Interviewer: What surface does the binder cover?

Designer: A mostly helical stretch, mixing hydrophobic and polar side chains, at the C-terminal end of the target sequence, which comes from an Oscillospiraceae YhcG N-terminal domain-containing protein.

Interviewer: The target sequence is: MNIRKPVVYSAMYTGLDQVMQRKLPQLELYLEIGKLVSVRTEKGAEVAAAEYLAAKHSNNSGFSPRNLFRMRDFFCTYETASNIRHEALMIGWTQNVVIL

The starting 83-residue minibinder is: MSEFAKELKKIAVSFAASTGRKKRAEYLSKAYKLVSSLDPNYSNSEFDKLMNDVADEVNKTNPAAKGRIKAFFKLARIIYKKR

Computed backbone of the complex, before any changes:
Amino acid sequence: MNIRKPVVYSAMYTGLDQVMQRKLPQLELYLEIGKLVSVRTEKGAEVAAAEYLAAKHSNNSGFSPRNLFRMRDFFCTYETASNIRHEALMIGWTQNVVIL
Amino acid sequence: MSEFAKELKKIAVSFAASTGRKKRAEYLSKAYKLVSSLDPNYSNSEFDKLMNDVADEVNKTNPAAKGRIKAFFKLARIIYKKR
Repeated sequence: MNIRKPVVYSAMYTGLDQVMQRKLPQLELYLEIGKLVSVRTEKGAEVAAAEYLAAKHSNNSGFSPRNLFRMRDFFCTYETASNIRHEALMIGWTQNVVIL
Repeated sequence: MSEFAKELKKIAVSFAASTGRKKRAEYLSKAYKLVSSLDPNYSNSEFDKLMNDVADEVNKTNPAAKGRIKAFFKLARIIYKKR
């Protein structure tokens, strides 16, 4: 799988590498990835991020394009409903996917 | 049913019926405020029983949303018990 538009997405790819190096707990990682893709105005940022993570961080799982869209929705939902974000982290990914 | 339980049921029914992420986030925020404002006189087991009873009522209104309703009340338990 090719890395999409390396120049256009260079800041996002750098951010993804930095976030992956922090070794965050799963849902905190997903919030940070969701934030990185959510600020992009380019159509297809979630797919580009998934392709990049699959190519560069291939020893990790859960980075399908579908899951990247979920991570964006996860970040955006609990940026709006920030008063319940902490508790949402406690119920796990499966339950948040069901809610969202 | 207490006024707290009636209000929580109303929010949960609306949450289960909602068709968009923005609306679901609004109802989650309302649920947080309601549960957080509840006087902490219930033991954890009494609160769990109350949540089971209200969830049973909500499930009757929207059986197709059973999983989403379960997750909603899991959050409510965490909000109450974490205080």

Designer: All structures and binding changes here are computed, not measured.

Interviewer: What does R21L/I78N do?

Designer: Binder Arg21, on helix 2, touches target Thr77 and forms a salt bridge with Asp73; binder Ile78, on helix 4, meets target Glu87 and Met90. The mutant ranks worse than the start. Leu21 touches Asp73 without pairing charges, and Asn78 only grazes target Ile91. Either loss could be responsible.

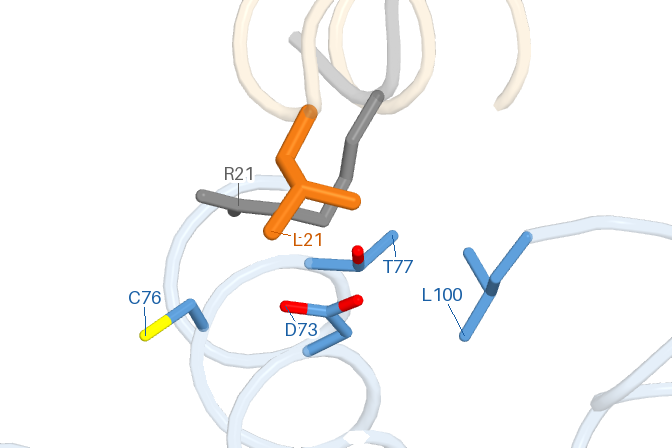
R21L near target Asp73 and Thr77, with the old side chain gray, the new one orange and target residues blue. Each close-up shows one of several predicted models, with close polar atoms joined by dashes; only those that persist from model to model count as bonds in the text.

Interviewer: And I79V?

Designer: Ile79, on helix 4, rests against target Ile84 and Glu87. Predicted affinity rises, making this the current lead. Valine keeps both partners, and binder Ser29 gains a backbone hydrogen bond to target Asn83. A smaller side chain may let the helices settle better.

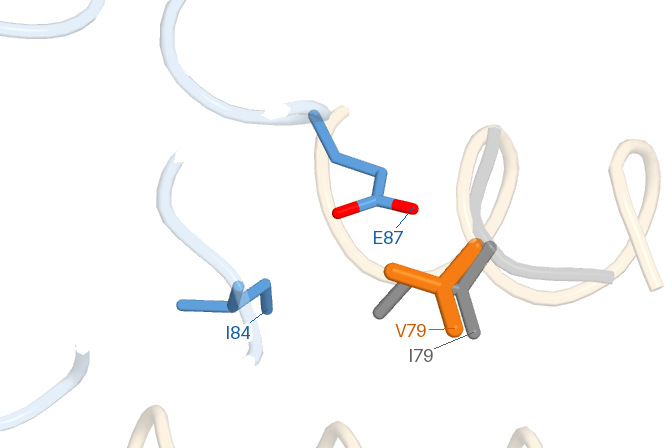
I79V beside target Ile84 and Glu87.

Interviewer: What about V79L?

Designer: Val79 has those same two partners. This mutant is predicted to bind far more weakly. Leucine retains both, though binder Leu75 loses target Ala88. Its different branching and greater bulk may fit poorly.

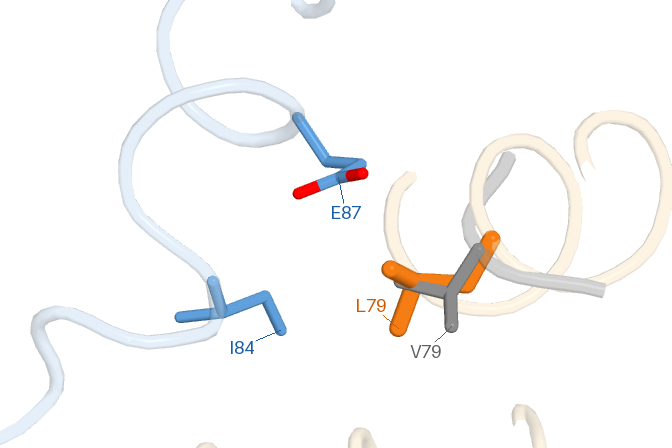
V79L beside target Ile84 and Glu87.

Interviewer: How does R21K/Y32W fare?

Designer: Arg21 engages target Asp73 and Thr77, while Tyr32, also on helix 2, lies against target Asn83 and Ile84. Predicted affinity falls sharply. Lys21 keeps the salt bridge but loses Thr77; Trp32 adds hydrogen bonds to target Glu87 and the Asn83 backbone. These apparently fail to offset lysine's shorter reach or tryptophan's bulk.

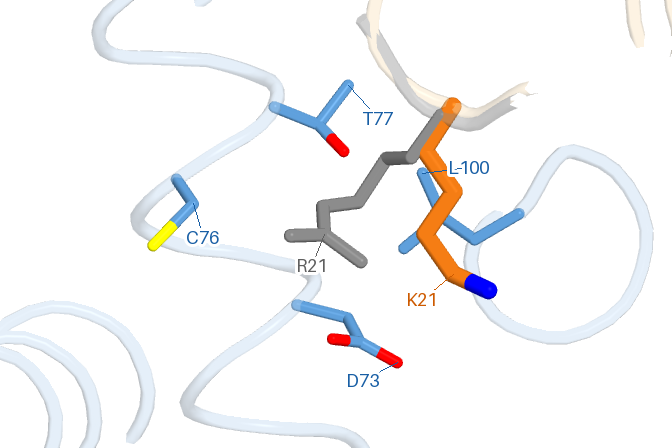
R21K near target Asp73 and Thr77.

Interviewer: And F15N/L28F?

Designer: Phe15, on helix 1, contacts target Ile99, and Leu28, on helix 2, contacts target Tyr78. The pair ranks far worse. No reliable binding arrangement emerges, so contacts cannot explain why.

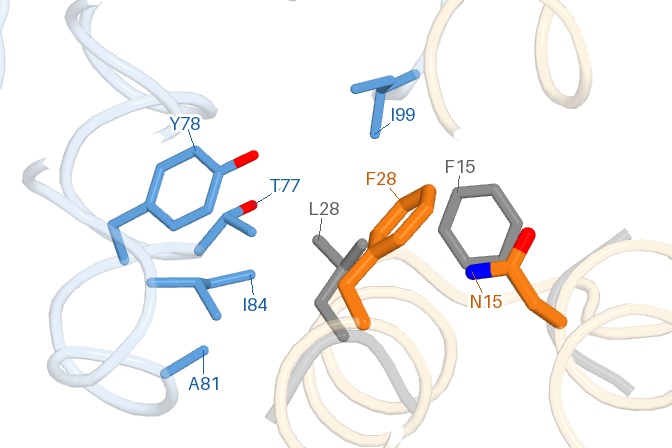
L28F and F15N with target Tyr78, Ile84 and Ile99.

Interviewer: What does K33R change?

Designer: Lys33, on helix 2, just brushes target Asn83. Predicted binding is essentially unchanged, and lysine stays. Arginine is equally peripheral, which probably explains it.

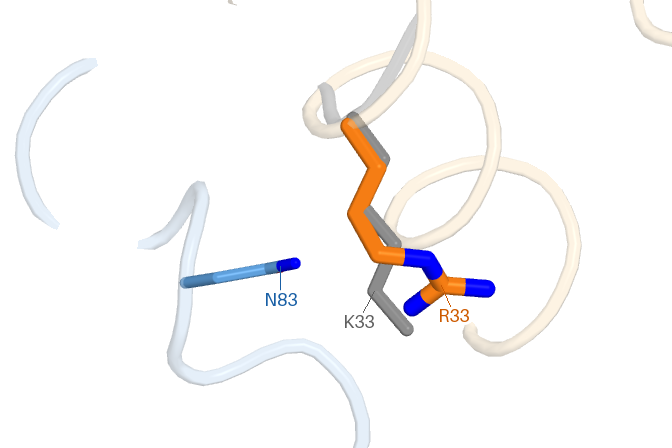
K33R near target Asn83.

Interviewer: And R68K?

Designer: Arg68, on helix 4, hydrogen-bonds to the backbone of target Val98. The mutant ranks level with the current lead and is not kept. Lysine only skims target Val98 and Ile99, suggesting that bond is dispensable here.

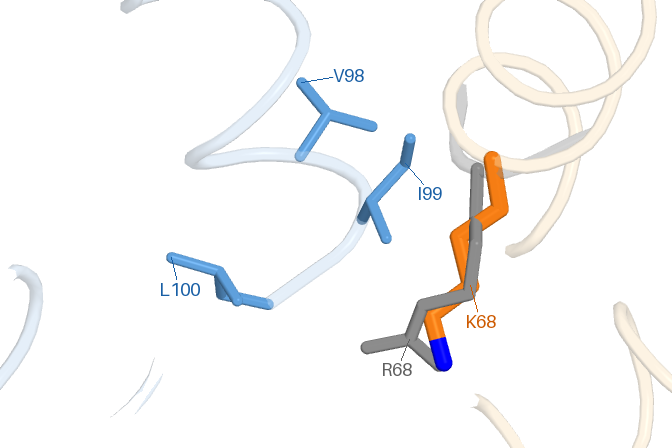
R68K near target Val98 and Ile99.

Interviewer: What happens with L28P?

Designer: Leu28 leans on target Tyr78. The replacement is computed to be strongly unfavorable. Proline touches Tyr78 and target Ile84, but binder Arg21, Arg24 and Ala25 each lose a contact, plausibly because it distorts helix 2.

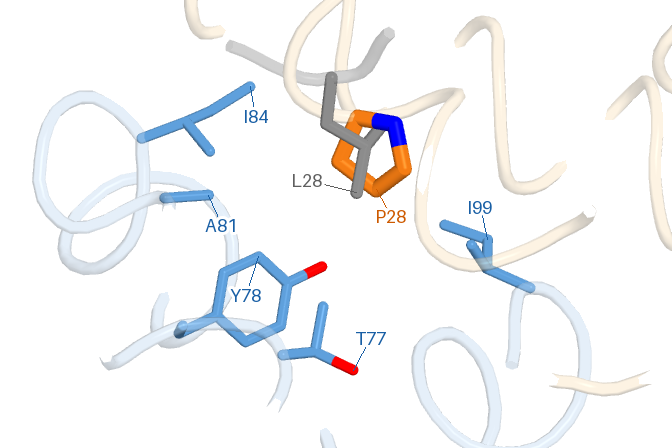
L28P with target Tyr78 and Ile84.

Interviewer: And L28A?

Designer: This shortens the same leucine facing target Tyr78. It is predicted to impair binding severely. Alanine only grazes target Ile84, and binder Arg21 and Ala25 lose target Thr77. Since alanine suits helices, leucine's size and shape probably help seat this one.

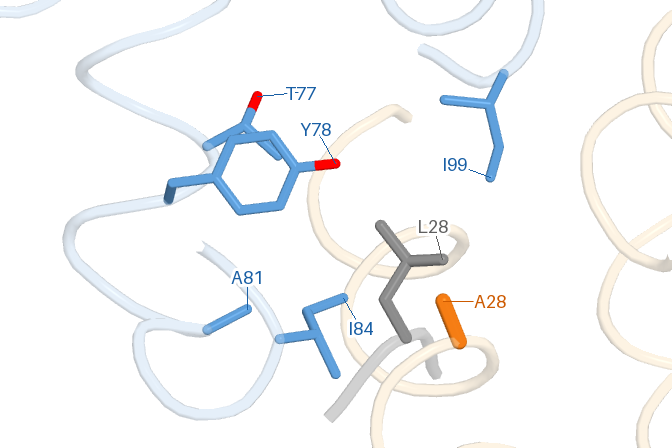
L28A with target Tyr78 and Ile84.

Interviewer: How about V58A/K82N?

Designer: Val58, on helix 3, has no consistent target contact; Lys82, on helix 4, touches target Met90 in the current lead. The mutant is predicted to bind more tightly, so both replacements join I79V. Ala58 stays clear of the target, while Asn82 hydrogen-bonds to target Glu87. That bond may help, but neither replacement is isolated.

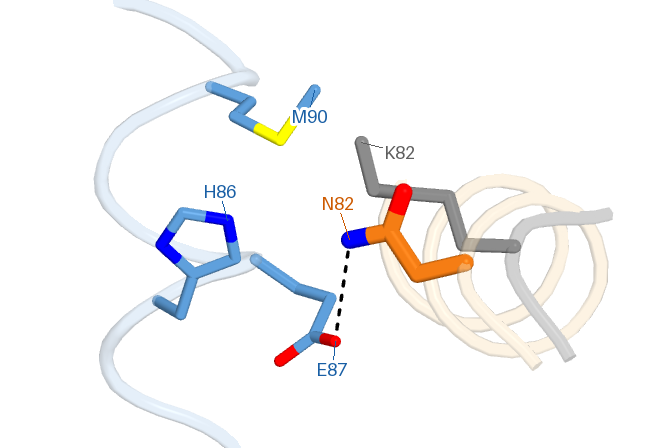
K82N near target Glu87 and Met90.

Interviewer: Then N82L?

Designer: Asn82 makes that bond to target Glu87. Predicted affinity holds steady, and asparagine remains. Leucine lies against target Glu87 and Met90, so packing may substitute for the hydrogen bond.

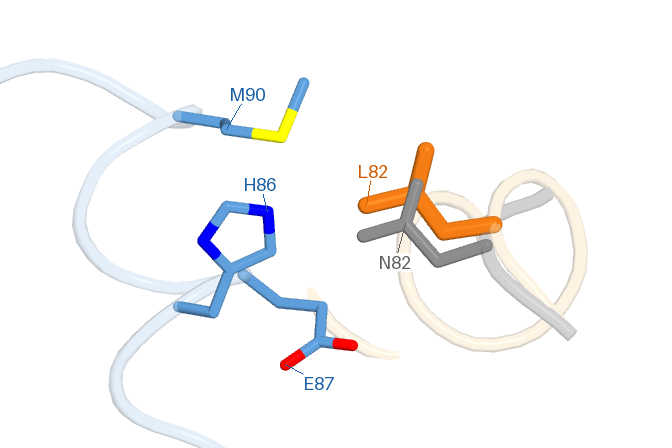
N82L near target Glu87 and Met90.

Interviewer: What of S29F/K74H?

Designer: Ser29, on helix 2, touches target Ala81 and hydrogen-bonds to Asn83; Lys74, on helix 4, lies along target Ile91 and Gln95. Together the replacements rank far worse. Phe29 keeps the backbone bond to Asn83 but loses the side-chain one, while His74 adds a bond to Gln95. Losing the small polar serine is a plausible cause, though histidine may contribute.

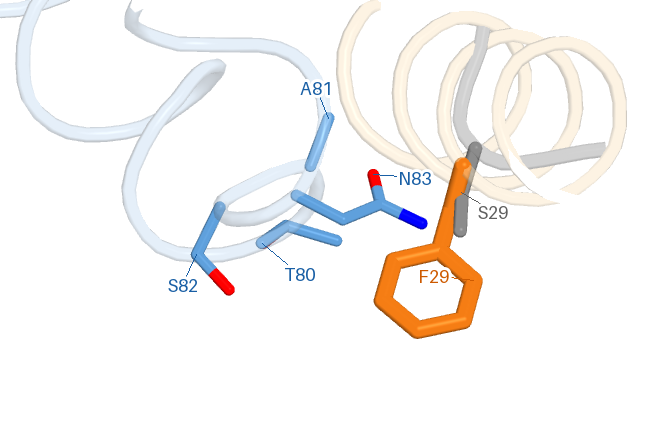
S29F beside target Ala81 and Asn83.

Interviewer: And Y32T?

Designer: Tyr32 covers target Asn83 and Ile84. Predicted affinity falls steeply. Threonine reaches only Ile84, and binder Arg21 and Ala25 lose contacts further along helix 2. The ring likely provides coverage that a short side chain cannot.

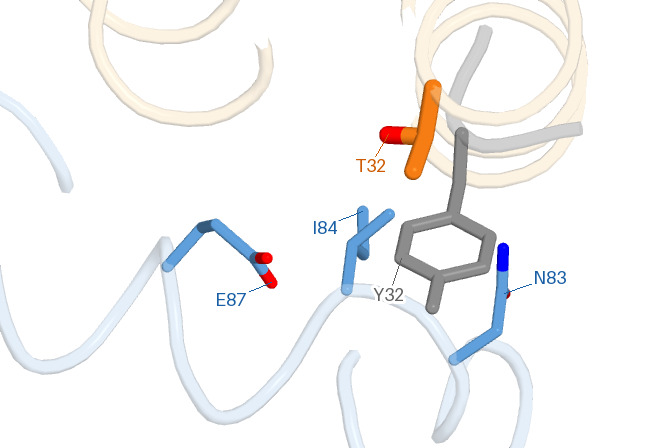
Y32T beside target Asn83 and Ile84.

Interviewer: What does I69V/K74I do?

Designer: Ile69, on helix 4, has no lasting target contact, and Lys74 meets target Ile91 and Gln95. The pair is computed to be roughly neutral and is not carried forward. Val69 remains uninvolved and Ile74 keeps both partners, suggesting that lysine's charge matters little here.

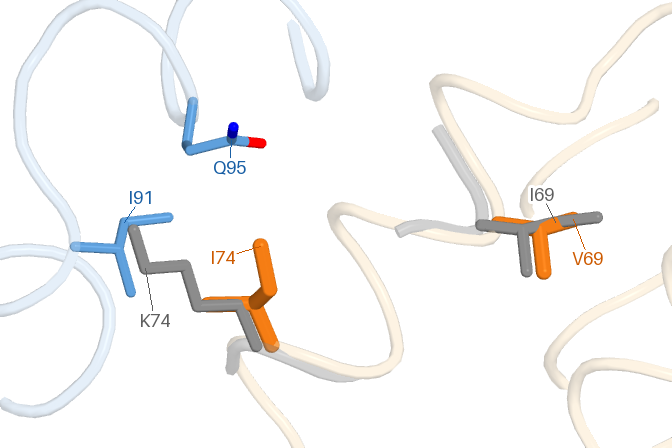
K74I and I69V with target Ile91 and Gln95.

Interviewer: And K74F/V79Y?

Designer: Lys74 contacts target Ile91 and Gln95; Val79 contacts target Ile84 and Glu87. This mutant is predicted to bind more weakly. Both rings keep those partners, but binder Arg24 and Ser29 each lose a hydrogen bond. Added bulk at either site may shift the binder.

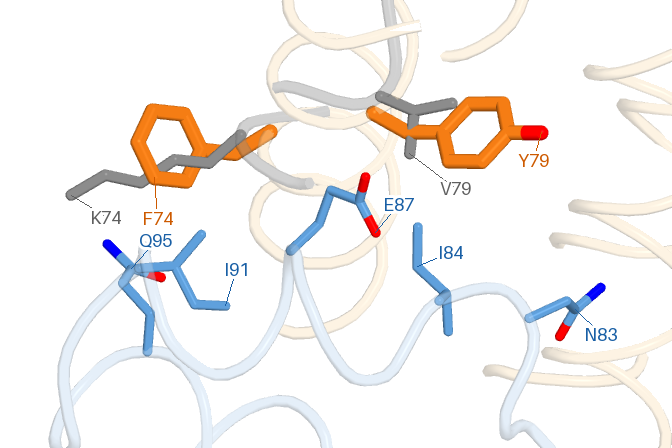
V79Y and K74F with target Ile84, Glu87, Ile91 and Gln95.

Interviewer: How does R68Q/V79L compare?

Designer: Arg68 touches target Val98 and bonds to its backbone, while Val79 sits against target Ile84 and Glu87. The combination is computed to be highly unfavorable. Gln68 loses steady contact, and Leu79 keeps only Glu87. Given the earlier V79L result, leucine could account for much of this.

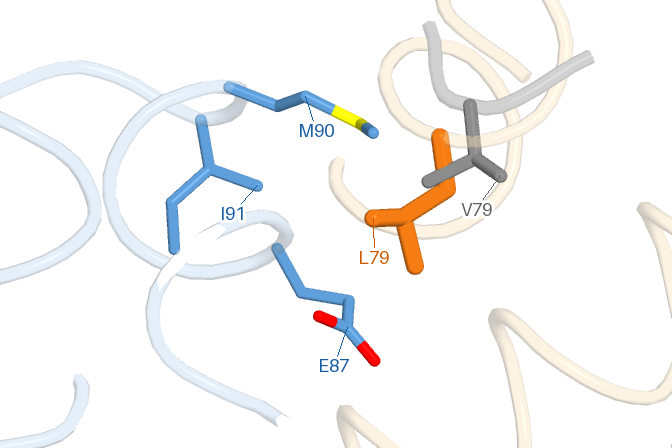
V79L, with the old binder laid onto the new pose, near target Glu87, Met90 and Ile91.

Interviewer: Which design ranks best overall?

Designer: V58A/I79V/K82N, which ranks far better than the start and has a confidently predicted interface. Its sequence is: MSEFAKELKKIAVSFAASTGRKKRAEYLSKAYKLVSSLDPNYSNSEFDKLMNDVADEANKTNPAAKGRIKAFFKLARIVYKNR

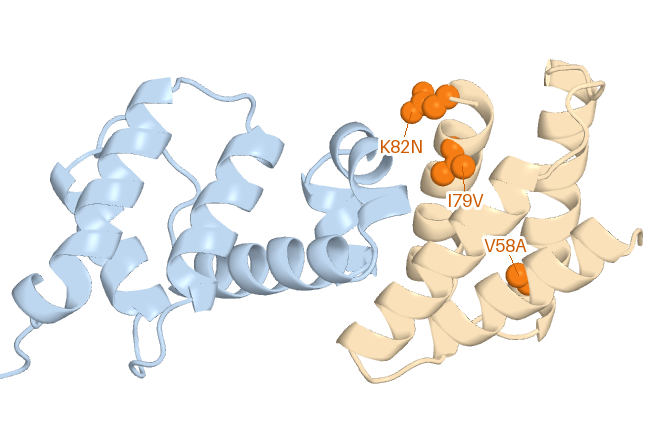
The final complex, target pale blue and binder pale orange, with side chains that differ from the start as orange spheres.

Interviewer: What does this target want from a binder?

Designer: The predictions favor an interface carried by binder helices 2 and 4. On helix 2, the clearest preferences are Leu28 against target Tyr78 and Tyr32 over target Asn83 and Ile84. Paired replacements also suggest keeping the long Arg21 by target Asp73 and Thr77, and the small, hydrogen-bonding Ser29 by target Asn83.

On helix 4, Leu75 and Ile78 supply hydrophobic contact, and position 79 favors compact valine over isoleucine or leucine. Position 82 accepts asparagine or leucine beside target Glu87, position 74 lysine or isoleucine, and position 68 arginine or lysine. The predictions argue against proline or alanine at 28, threonine at 32 and extra bulk at 79, and an added hydrogen bond does not by itself ensure a better ranking.